Q: The target is Barstar (barnase inhibitor) from Nocardioides: MSGLEALLDGLLAPGVHRLHPSYDVGGLRPVVEHAGWRWAHLDGWTRETKGEVLHGLGEVLGFPEHYGRNLDALADCLDDICDATVLVWEGWGAFAVTDEPTFAVVVEILRRRTGRKGAAAFSVLLTGAGLDLALPELD

The starting minibinder is: GLEVDENGNLLFSPEDHEGLYKIIDLKDKEKDPEKRNKKILLEAVKAIHRLEKLGFRASAIYSPKKKTITFTIVVRKKDGSLEEFTLTVKLQ

Backbone model:
């Protein structure tokens, strides 16, 4: 059983993980959706700024039009997610290197949401170039 | 693109060589370690993005404590199996 299968089956707790490059992101959507999870894909390869990342997150997670595109608004909208969701953030290193302090806050907001008991399951998968964050890796 | 020799060993493409030359050049020219490391990792992001656009699966992880970048490249062989190549580049 792969690490992704274990996550989708509920055998691993939701969280923020690195995704081993043996996974082809282009083929993951059917796998995720067949397991009953909503698919969200953030193309981060050229997203280097807070604004670009917050805008992208709102788009791919389906946040409402009144989403203010700030860190507090991100946290509030994540709390409102009501269906099991996998967010794949491809190319996360662009933001992580360019604005490491803000990236750390964004990751912490995401991690806190993944740990909320009683809420719809929410998991984040990071893939591509980035920093050594001591995150667990799915392979 | 990504190539292997007659024994299955990984050979870098011209695009991979370009990314490595940029990383090597930055090591020699940028003296401020923080500035240098950011530039190097951004070039690694571009190199991995290029490999992915060519149909390869790859990652690069920068470890400032170890002063390394570790590249992982996954190749799908003709029989459908996956082969993984890892390269660690030490930085100053």
């Amino acid at each position: 059983m792969s690490g992704l299968e274990a996550l989708l089956d509920g055998l691993l707790a939701p969280g923020v993980h690195r995704l081993h490059p043996s996974y082809d992101v282009g083929g993951l959507r059917p796998v995720v959706e067949h397991a009953g999870w909503r698919w969200a894909h953030l193309d981060g390869w050229t997203r280097e700024t807070k604004g670009e990342v917050l805008h992208g997150l709102g788009e791919v997670l389906g946040f409402p039009e009144h989403y203010g595109r700030n860190l507090d608004a991100l946290a509030d909208c994540l709390d409102d997610i009501c269906d099991a969701t996998v967010l794949v953030w491809e190319g996360w290193g662009a933001f992580a290197v360019t604005d490491e302090p803000t990236f750390a806050v964004v990751v912490e907001i995401l991690r806190r949401r993944t740990g909320r008991k009683g809420a719809a399951a929410f998991s984040v998968l990071l893939t591509g170039a980035g920093l050594d964050l001591a995150l667990p890796e799915l392979d | 693109g990504l190539e292997v020799d007659e024994n299955g060993n990984l050979l870098f493409s011209p695009e991979d060589h370009e990314g490595l030359y940029k990383i090597i050049d930055l090591k020699d020219k940028e003296k401020d370690p923080e500035k240098r490391n950011k530039k190097i990792l951004l070039e690694a992001v571009k190199a991995i993005h290029r490999l992915e656009k060519l149909g390869f699966r790859a990652s690069a992880i920068y470890s400032p404590k170890k002063k390394t970048i570790t590249f992982t490249i996954v190749v799908r062989k003709k029989d459908g199996s996956l082969e993984e190549f890892t390269l660690t580049v030490k930085l100053q």

A: All structures and outcomes here are computed rather than measured, with each effect judged by comparing predicted interfaces.

Q: What does the binder mutant Ile61→Trp + Ser63→Ala do? Both strand residues touch target Asp132, and the serine hydrogen-bonds to it.

A: Predicted binding is essentially unchanged, so the starting design remains the template. Trp61 reaches target Arg18, Trp92, Gly130 and Asp132, while Ala63 loses the hydrogen bond. Gain and loss may cancel.

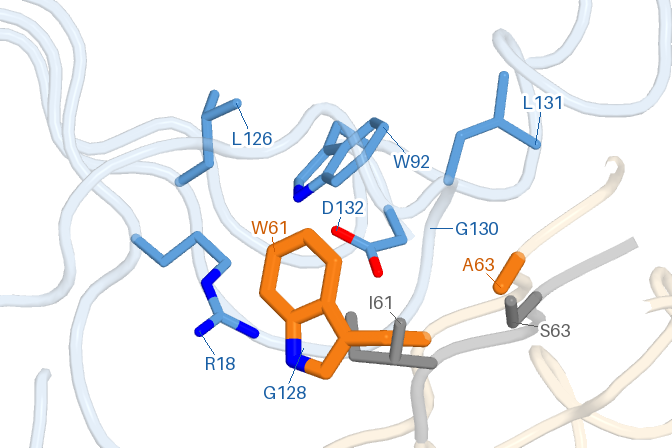
Ile61→Trp + Ser63→Ala near target Arg18, Trp92 and Asp132, with old side chains gray, new ones orange and target residues blue. In every panel, a dashed line is a polar contact in that particular model; a bond that most other predictions lack is treated as absent in the text.

Q: What about Ile48→Val + Glu52→Val in the binder's helix? Both rest on target Trp45; Ile48 also meets target Ala129, and Glu52 lies near target Glu90.

A: The modelled interface improves greatly, and this becomes the template. Both valines touch Trp45, and binder Arg57 gains a hydrogen bond to the backbone of target Ser22. Removing repulsion between the glutamates while offering the tryptophan a nonpolar neighbor is a likely reason, though neither swap is tested alone.

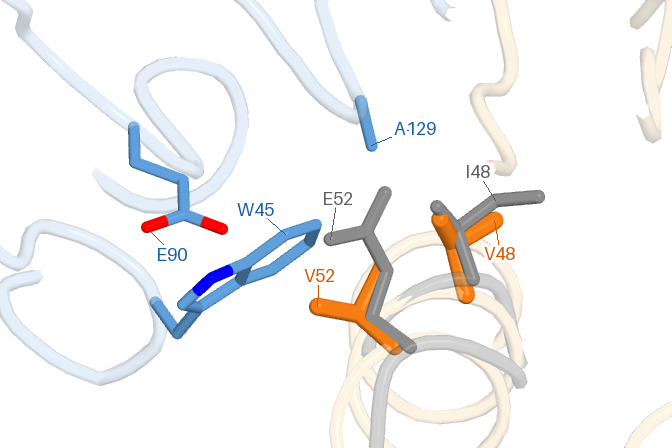
Ile48→Val + Glu52→Val with target Trp45, Glu90 and Ala129.

Q: And Asn7→Lys + Glu43→Arg? These binder residues, in a loop and the helix, make no lasting contact with the target.

A: The pair is predicted to boost binding and is carried into the template. Neither new residue engages the target, so contacts don't explain it. Added positive charge might suit this acidic protein.

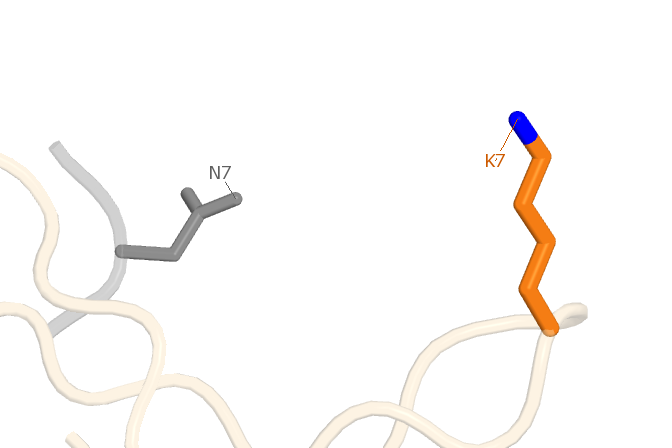
Asn7→Lys, with the old binder overlaid on the new pose and no target residue near enough to draw.

Q: How does Lys38→Ser + Ala60→Thr fare? In this template, helix residue Lys38 touches target Val97 and Thr98 and hydrogen-bonds to the latter's backbone. Strand residue Ala60 pairs its backbone with target Gly130.

A: Predicted affinity decreases sharply. Ser38 loses touch with the target, although Thr60 keeps the pairing and adds another with target Gly128. Serine is probably too short to replace lysine, and threonine may also alter the fit.

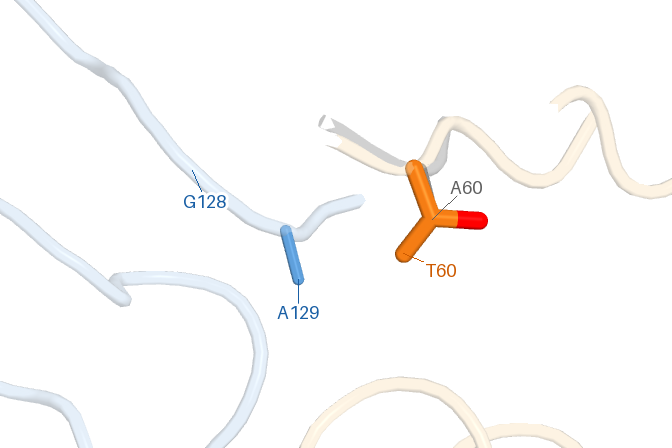
Ala60→Thr beside target Gly128 and Ala129.

Q: What of Lys38→His + Tyr62→Asp? Besides the lysine's contacts, this involves binder Tyr62, which lies against target Leu131 and forms backbone hydrogen bonds with target Gly130 and Asp132.

A: This is computed to be strongly unfavorable. His38 only grazes target Val97 and Glu100, and Asp62 loses both the backbone bonds and the leucine contact. Aspartate probably sits poorly beside a hydrophobic residue and another aspartate.

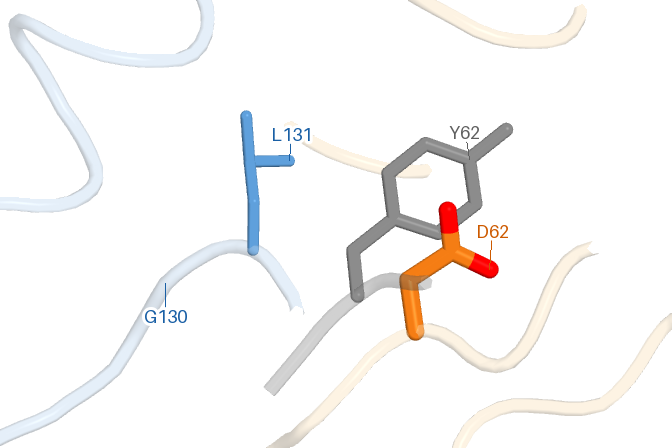
Tyr62→Asp beside target Gly130 and Leu131.

Q: What happens with His49→Asn + Arg57→Lys? The helix's His49 touches target Trp45. Arg57, on the strand, bonds to the backbone of target Ser22 and contacts target Asp24.

A: Predicted binding is much reduced. Asn49 still meets Trp45, but binder Val45 no longer does, and Lys57 merely brushes its partners. In this template, lysine seems to hold the target loop less well than arginine, with its longer reach and extra hydrogen-bond donors.

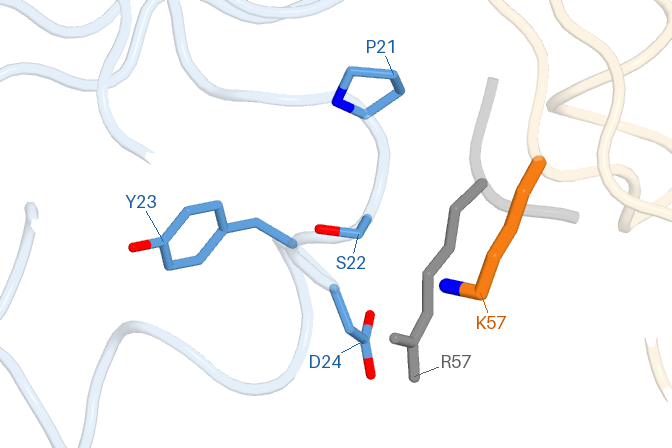
Arg57→Lys beside target Pro21, Ser22, Tyr23 and Asp24.

Q: Consider Val48→Pro + Ala60→Thr. Binder Val48 touches target Trp45 and Ala129, and Ala60 pairs with target Gly130.

A: The modelled interface deteriorates badly. Pro48 retains only Trp45, and binder Val45 loses target Trp45, Ala94 and Ala129 while gaining Val97. Proline lacks the backbone NH a helix needs and may distort it. Thr60 again pairs with target Gly128 and Gly130, but could share the blame.

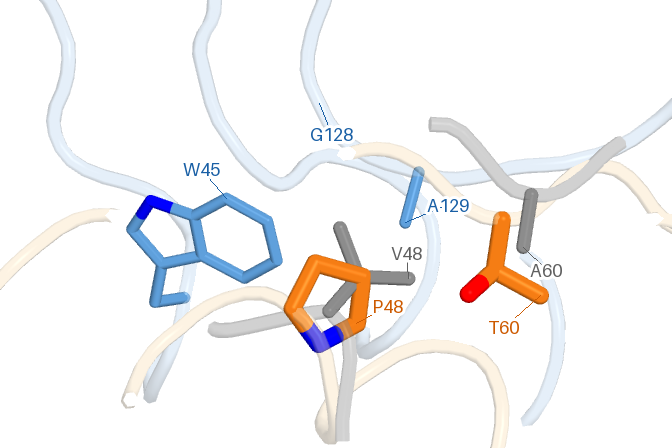
Ala60→Thr + Val48→Pro with target Trp45, Gly128 and Ala129.

Q: And Ala58→Met + Ser59→Tyr on the binder's strand? Ser59 sits against target Pro21 and Gly128, which Ala58 only skims.

A: These swaps are predicted to diminish binding. Met58 remains peripheral, while Tyr59 adds target Arg18, Thr127 and a hydrogen bond to Trp92. Binder Val48 loses target Ala129, so the bulk may shift the helix's fit, but the contacts give no clear explanation.

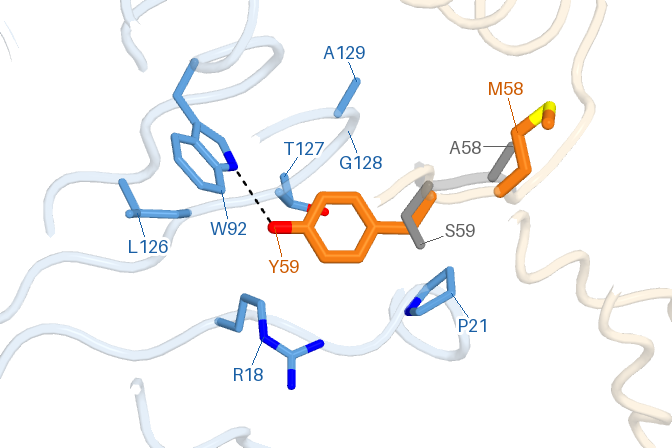
Ser59→Tyr + Ala58→Met near target Arg18, Pro21, Trp92 and Gly128.

Q: What about His49→Ile + Val74→Ser? Binder His49 meets target Trp45, and Val74, on another strand, covers target Pro21 and Ser22.

A: The result is computed to be very unfavorable, and the model cannot place the binder reliably. New contacts are therefore unknown. Losing nonpolar cover for Pro21 or the ring beside Trp45 could matter, but that is speculation.

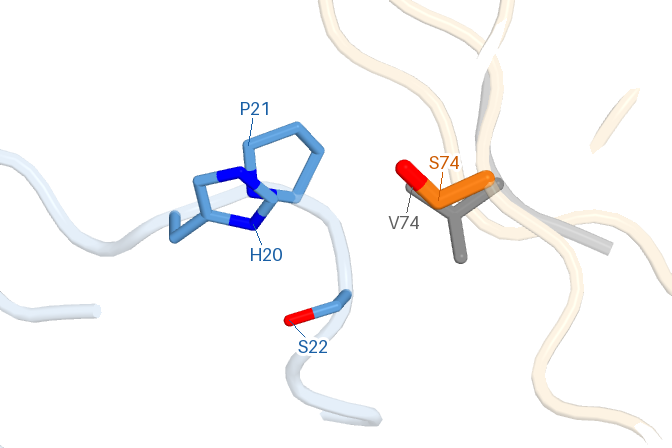
Val74→Ser with target His20, Pro21 and Ser22.

Q: How about Ala58→Leu + Ala60→Asp? Binder Ala58 lightly touches target Pro21 and Gly128, while Ala60 bonds to target Gly130.

A: Predicted affinity decreases steeply. Leu58 reaches Gly128, but Asp60 disengages, and binder Arg57 loses its bond to target Ser22. A charge where the two backbones meet is probably costly to bury.

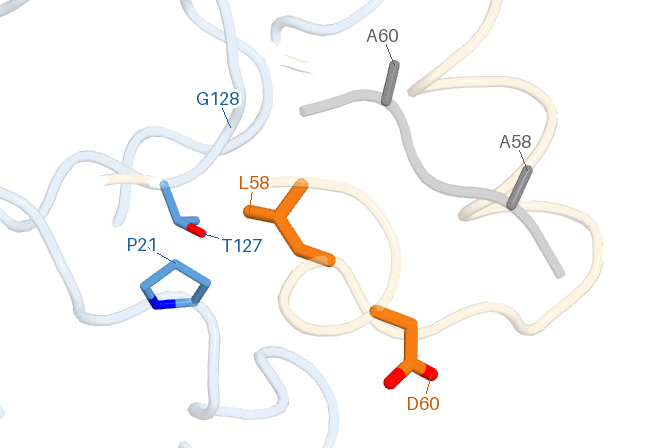
Ala60→Asp + Ala58→Leu near target Pro21, Thr127 and Gly128, with the old binder overlaid on the new pose.

Q: What does Tyr62→Lys + Leu82→Ala do? Binder Tyr62 pairs with the target backbone and covers target Leu131; strand residue Leu82 just brushes target Ser22.

A: Predicted binding is reduced by a wide margin. Lys62 keeps both backbone bonds but loses Leu131, and Ala82 makes no steady contact. Pairing alone seems insufficient without the aromatic ring, though the shortened leucine may contribute.

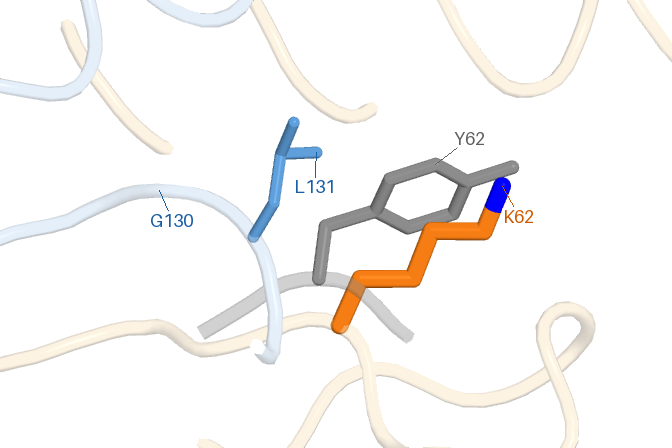
Tyr62→Lys beside target Gly130 and Leu131.

Q: And Ile40→Val + Leu41→Phe in the binder's helix? Ile40 stays clear of the target, while Leu41 touches target Val97.

A: Predicted affinity increases, making this the template. Val40 also stays clear, but Phe41 spans target Gly93, Val97, Ala129 and Gly130. Binder Tyr62 gains Val97 too, although Lys38 lets go of target Thr98. The ring plausibly fills space left by the small residues of the target's helix and strand.

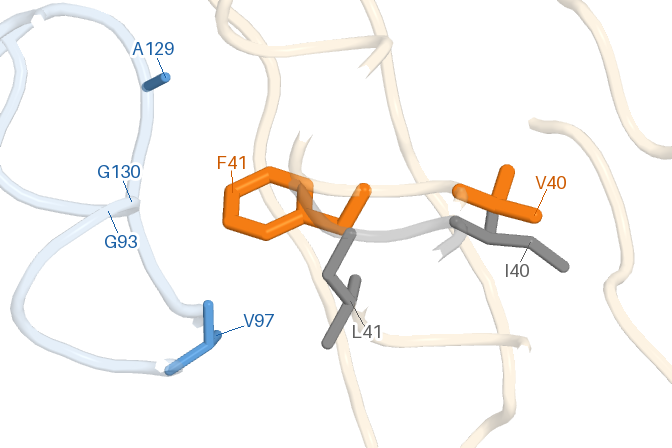
Leu41→Phe + Ile40→Val with target Gly93, Val97, Ala129 and Gly130.

Q: What of Ser59→Leu + Ala60→Tyr? Binder Ser59 contacts target Pro21 and Gly128, and Ala60 pairs with target Gly130.

A: The modelled interface deteriorates markedly. Those contacts survive and Tyr60 adds target Ala129, but binder Phe41 loses Ala129 and binder Leu42 loses target Val97. The larger side chains may push the helix aside.

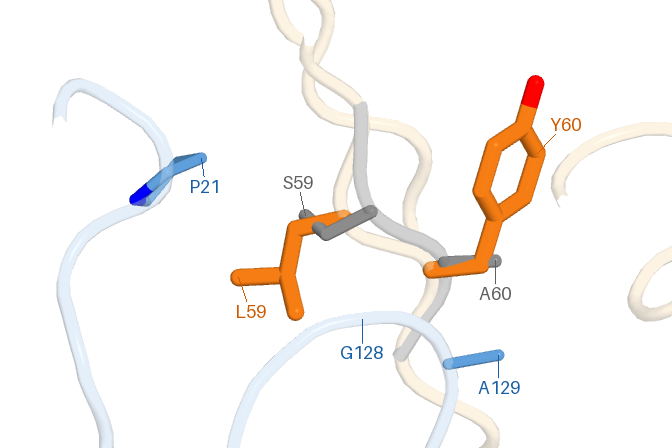
Ala60→Tyr + Ser59→Leu with target Pro21, Gly128 and Ala129.

Q: How does Phe41→Ile + Val45→Thr fare? Binder Phe41 bridges the target's helix and strand, and Val45 touches target Trp45 and Ala129.

A: The pair is computed to be unfavorable. Thr45 keeps both partners, but Ile41 reaches only target Val97, and binder Ser63 loses its bond to target Asp132. Isoleucine probably underfills the space, and threonine brings a hydroxyl into a nonpolar patch.

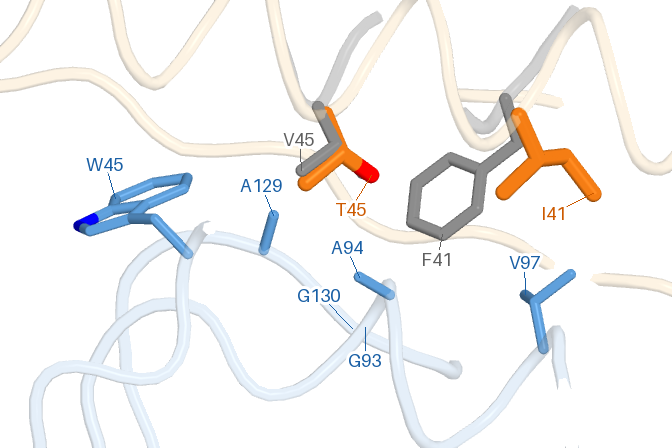
Phe41→Ile + Val45→Thr with target Trp45, Gly93, Val97 and Ala129.

Q: What about Phe41→Gln + Tyr62→Lys? Both binder rings touch target Val97. Phe41 also covers target Gly93, Ala129 and Gly130, while Tyr62 meets target Leu131 and pairs with the backbone.

A: This mutant is predicted to diminish binding severely. Gln41 holds only Val97, and Lys62 keeps Leu131 but loses its backbone bonds. Flexible polar side chains seem poor substitutes for rings on this hydrophobic surface.

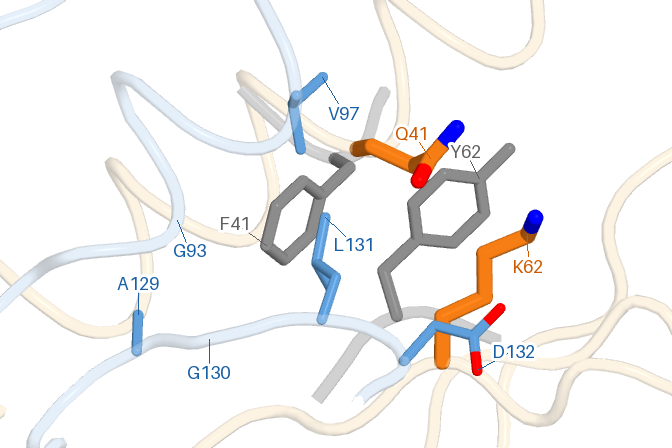
Tyr62→Lys + Phe41→Gln with target Val97, Gly130, Leu131 and Asp132.

Q: And Arg57→Lys + Ala58→Gly? Binder Arg57 touches target Ser22 and Asp24 and bonds to the serine's backbone; Ala58 skims target Pro21 and Gly128.

A: Predicted binding is reduced. Lys57 keeps the hydrogen bond and Asp24 but lies less closely against Ser22, and Gly58 stays marginal. With so little change in contacts, glycine loosening the strand is one possible cause.

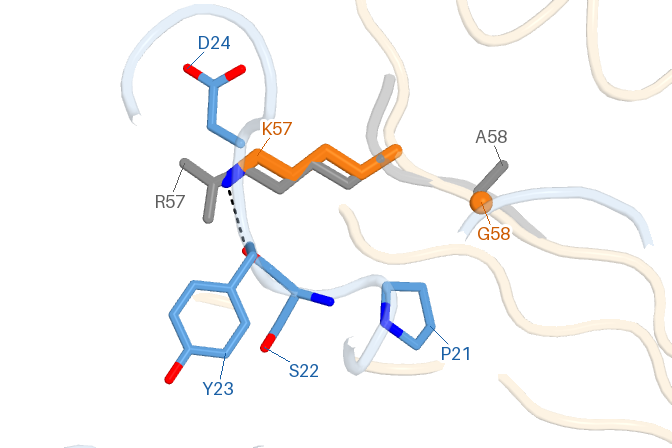
Arg57→Lys + Ala58→Gly beside target Pro21, Ser22, Tyr23 and Asp24.

Q: What does His49→Asn + Arg57→Lys do in the template containing Phe41? As before, His49 meets target Trp45, and Arg57 holds target Ser22 and Asp24.

A: Predicted binding is about unchanged, and the template stays. Asn49 touches Trp45, Lys57 keeps the Ser22 bond, and binder Lys53 gains a salt bridge with target Asp43. The same pair fared far worse earlier, so Val40 and Phe41 may steady the interface. This also casts more suspicion on Gly58 in the previous mutant.

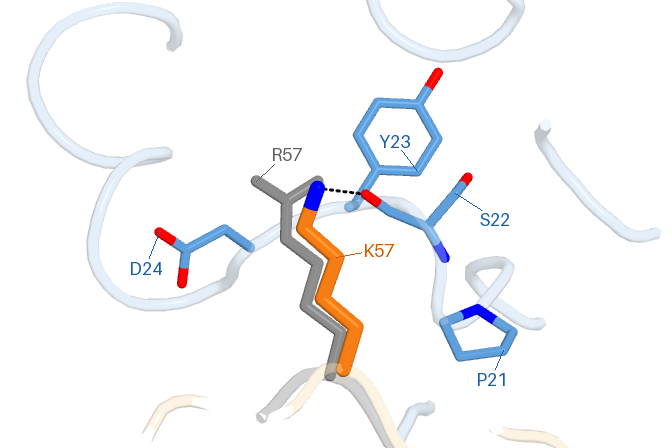
Arg57→Lys with target Pro21, Ser22, Tyr23 and Asp24.

Q: Which design comes out best?

A: It carries Asn7→Lys + Ile40→Val + Leu41→Phe + Glu43→Arg + Ile48→Val + Glu52→Val. Its interface is confidently modelled, and predicted binding is greatly improved over the start: GLEVDEKGNLLFSPEDHEGLYKIIDLKDKEKDPEKRNKKVFLRAVKAVHRLVKLGFRASAIYSPKKKTITFTIVVRKKDGSLEEFTLTVKLQ

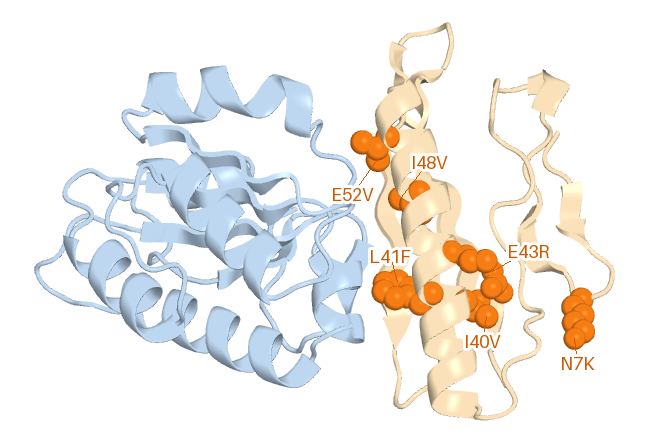
The final complex, with the target pale blue, the binder pale orange and side chains that differ from the start as orange spheres.

Q: What does this target want from a binder?

A: Since swaps came in pairs, single-position preferences are inferences. The predictions favor a largely nonpolar helix face: valines at binder positions 45, 48 and 52, with His49, around target Trp45, and Phe41, Leu42 and the long Lys38 against target Val97.

They also favor a binder strand paired with the backbone of target Gly130 and Asp132, using small residues at 58 to 60 and an aromatic at 62 over target Leu131. Binder Arg57 and Val74 hold the target loop around Ser22, with lysine at 57 tolerated only in some settings. Extra positive charge outside the interface may help.

The predictions argue against an acid facing target Glu90, proline within the helix, bulk or charge at 60, and polar replacements for the rings at 41 and 62.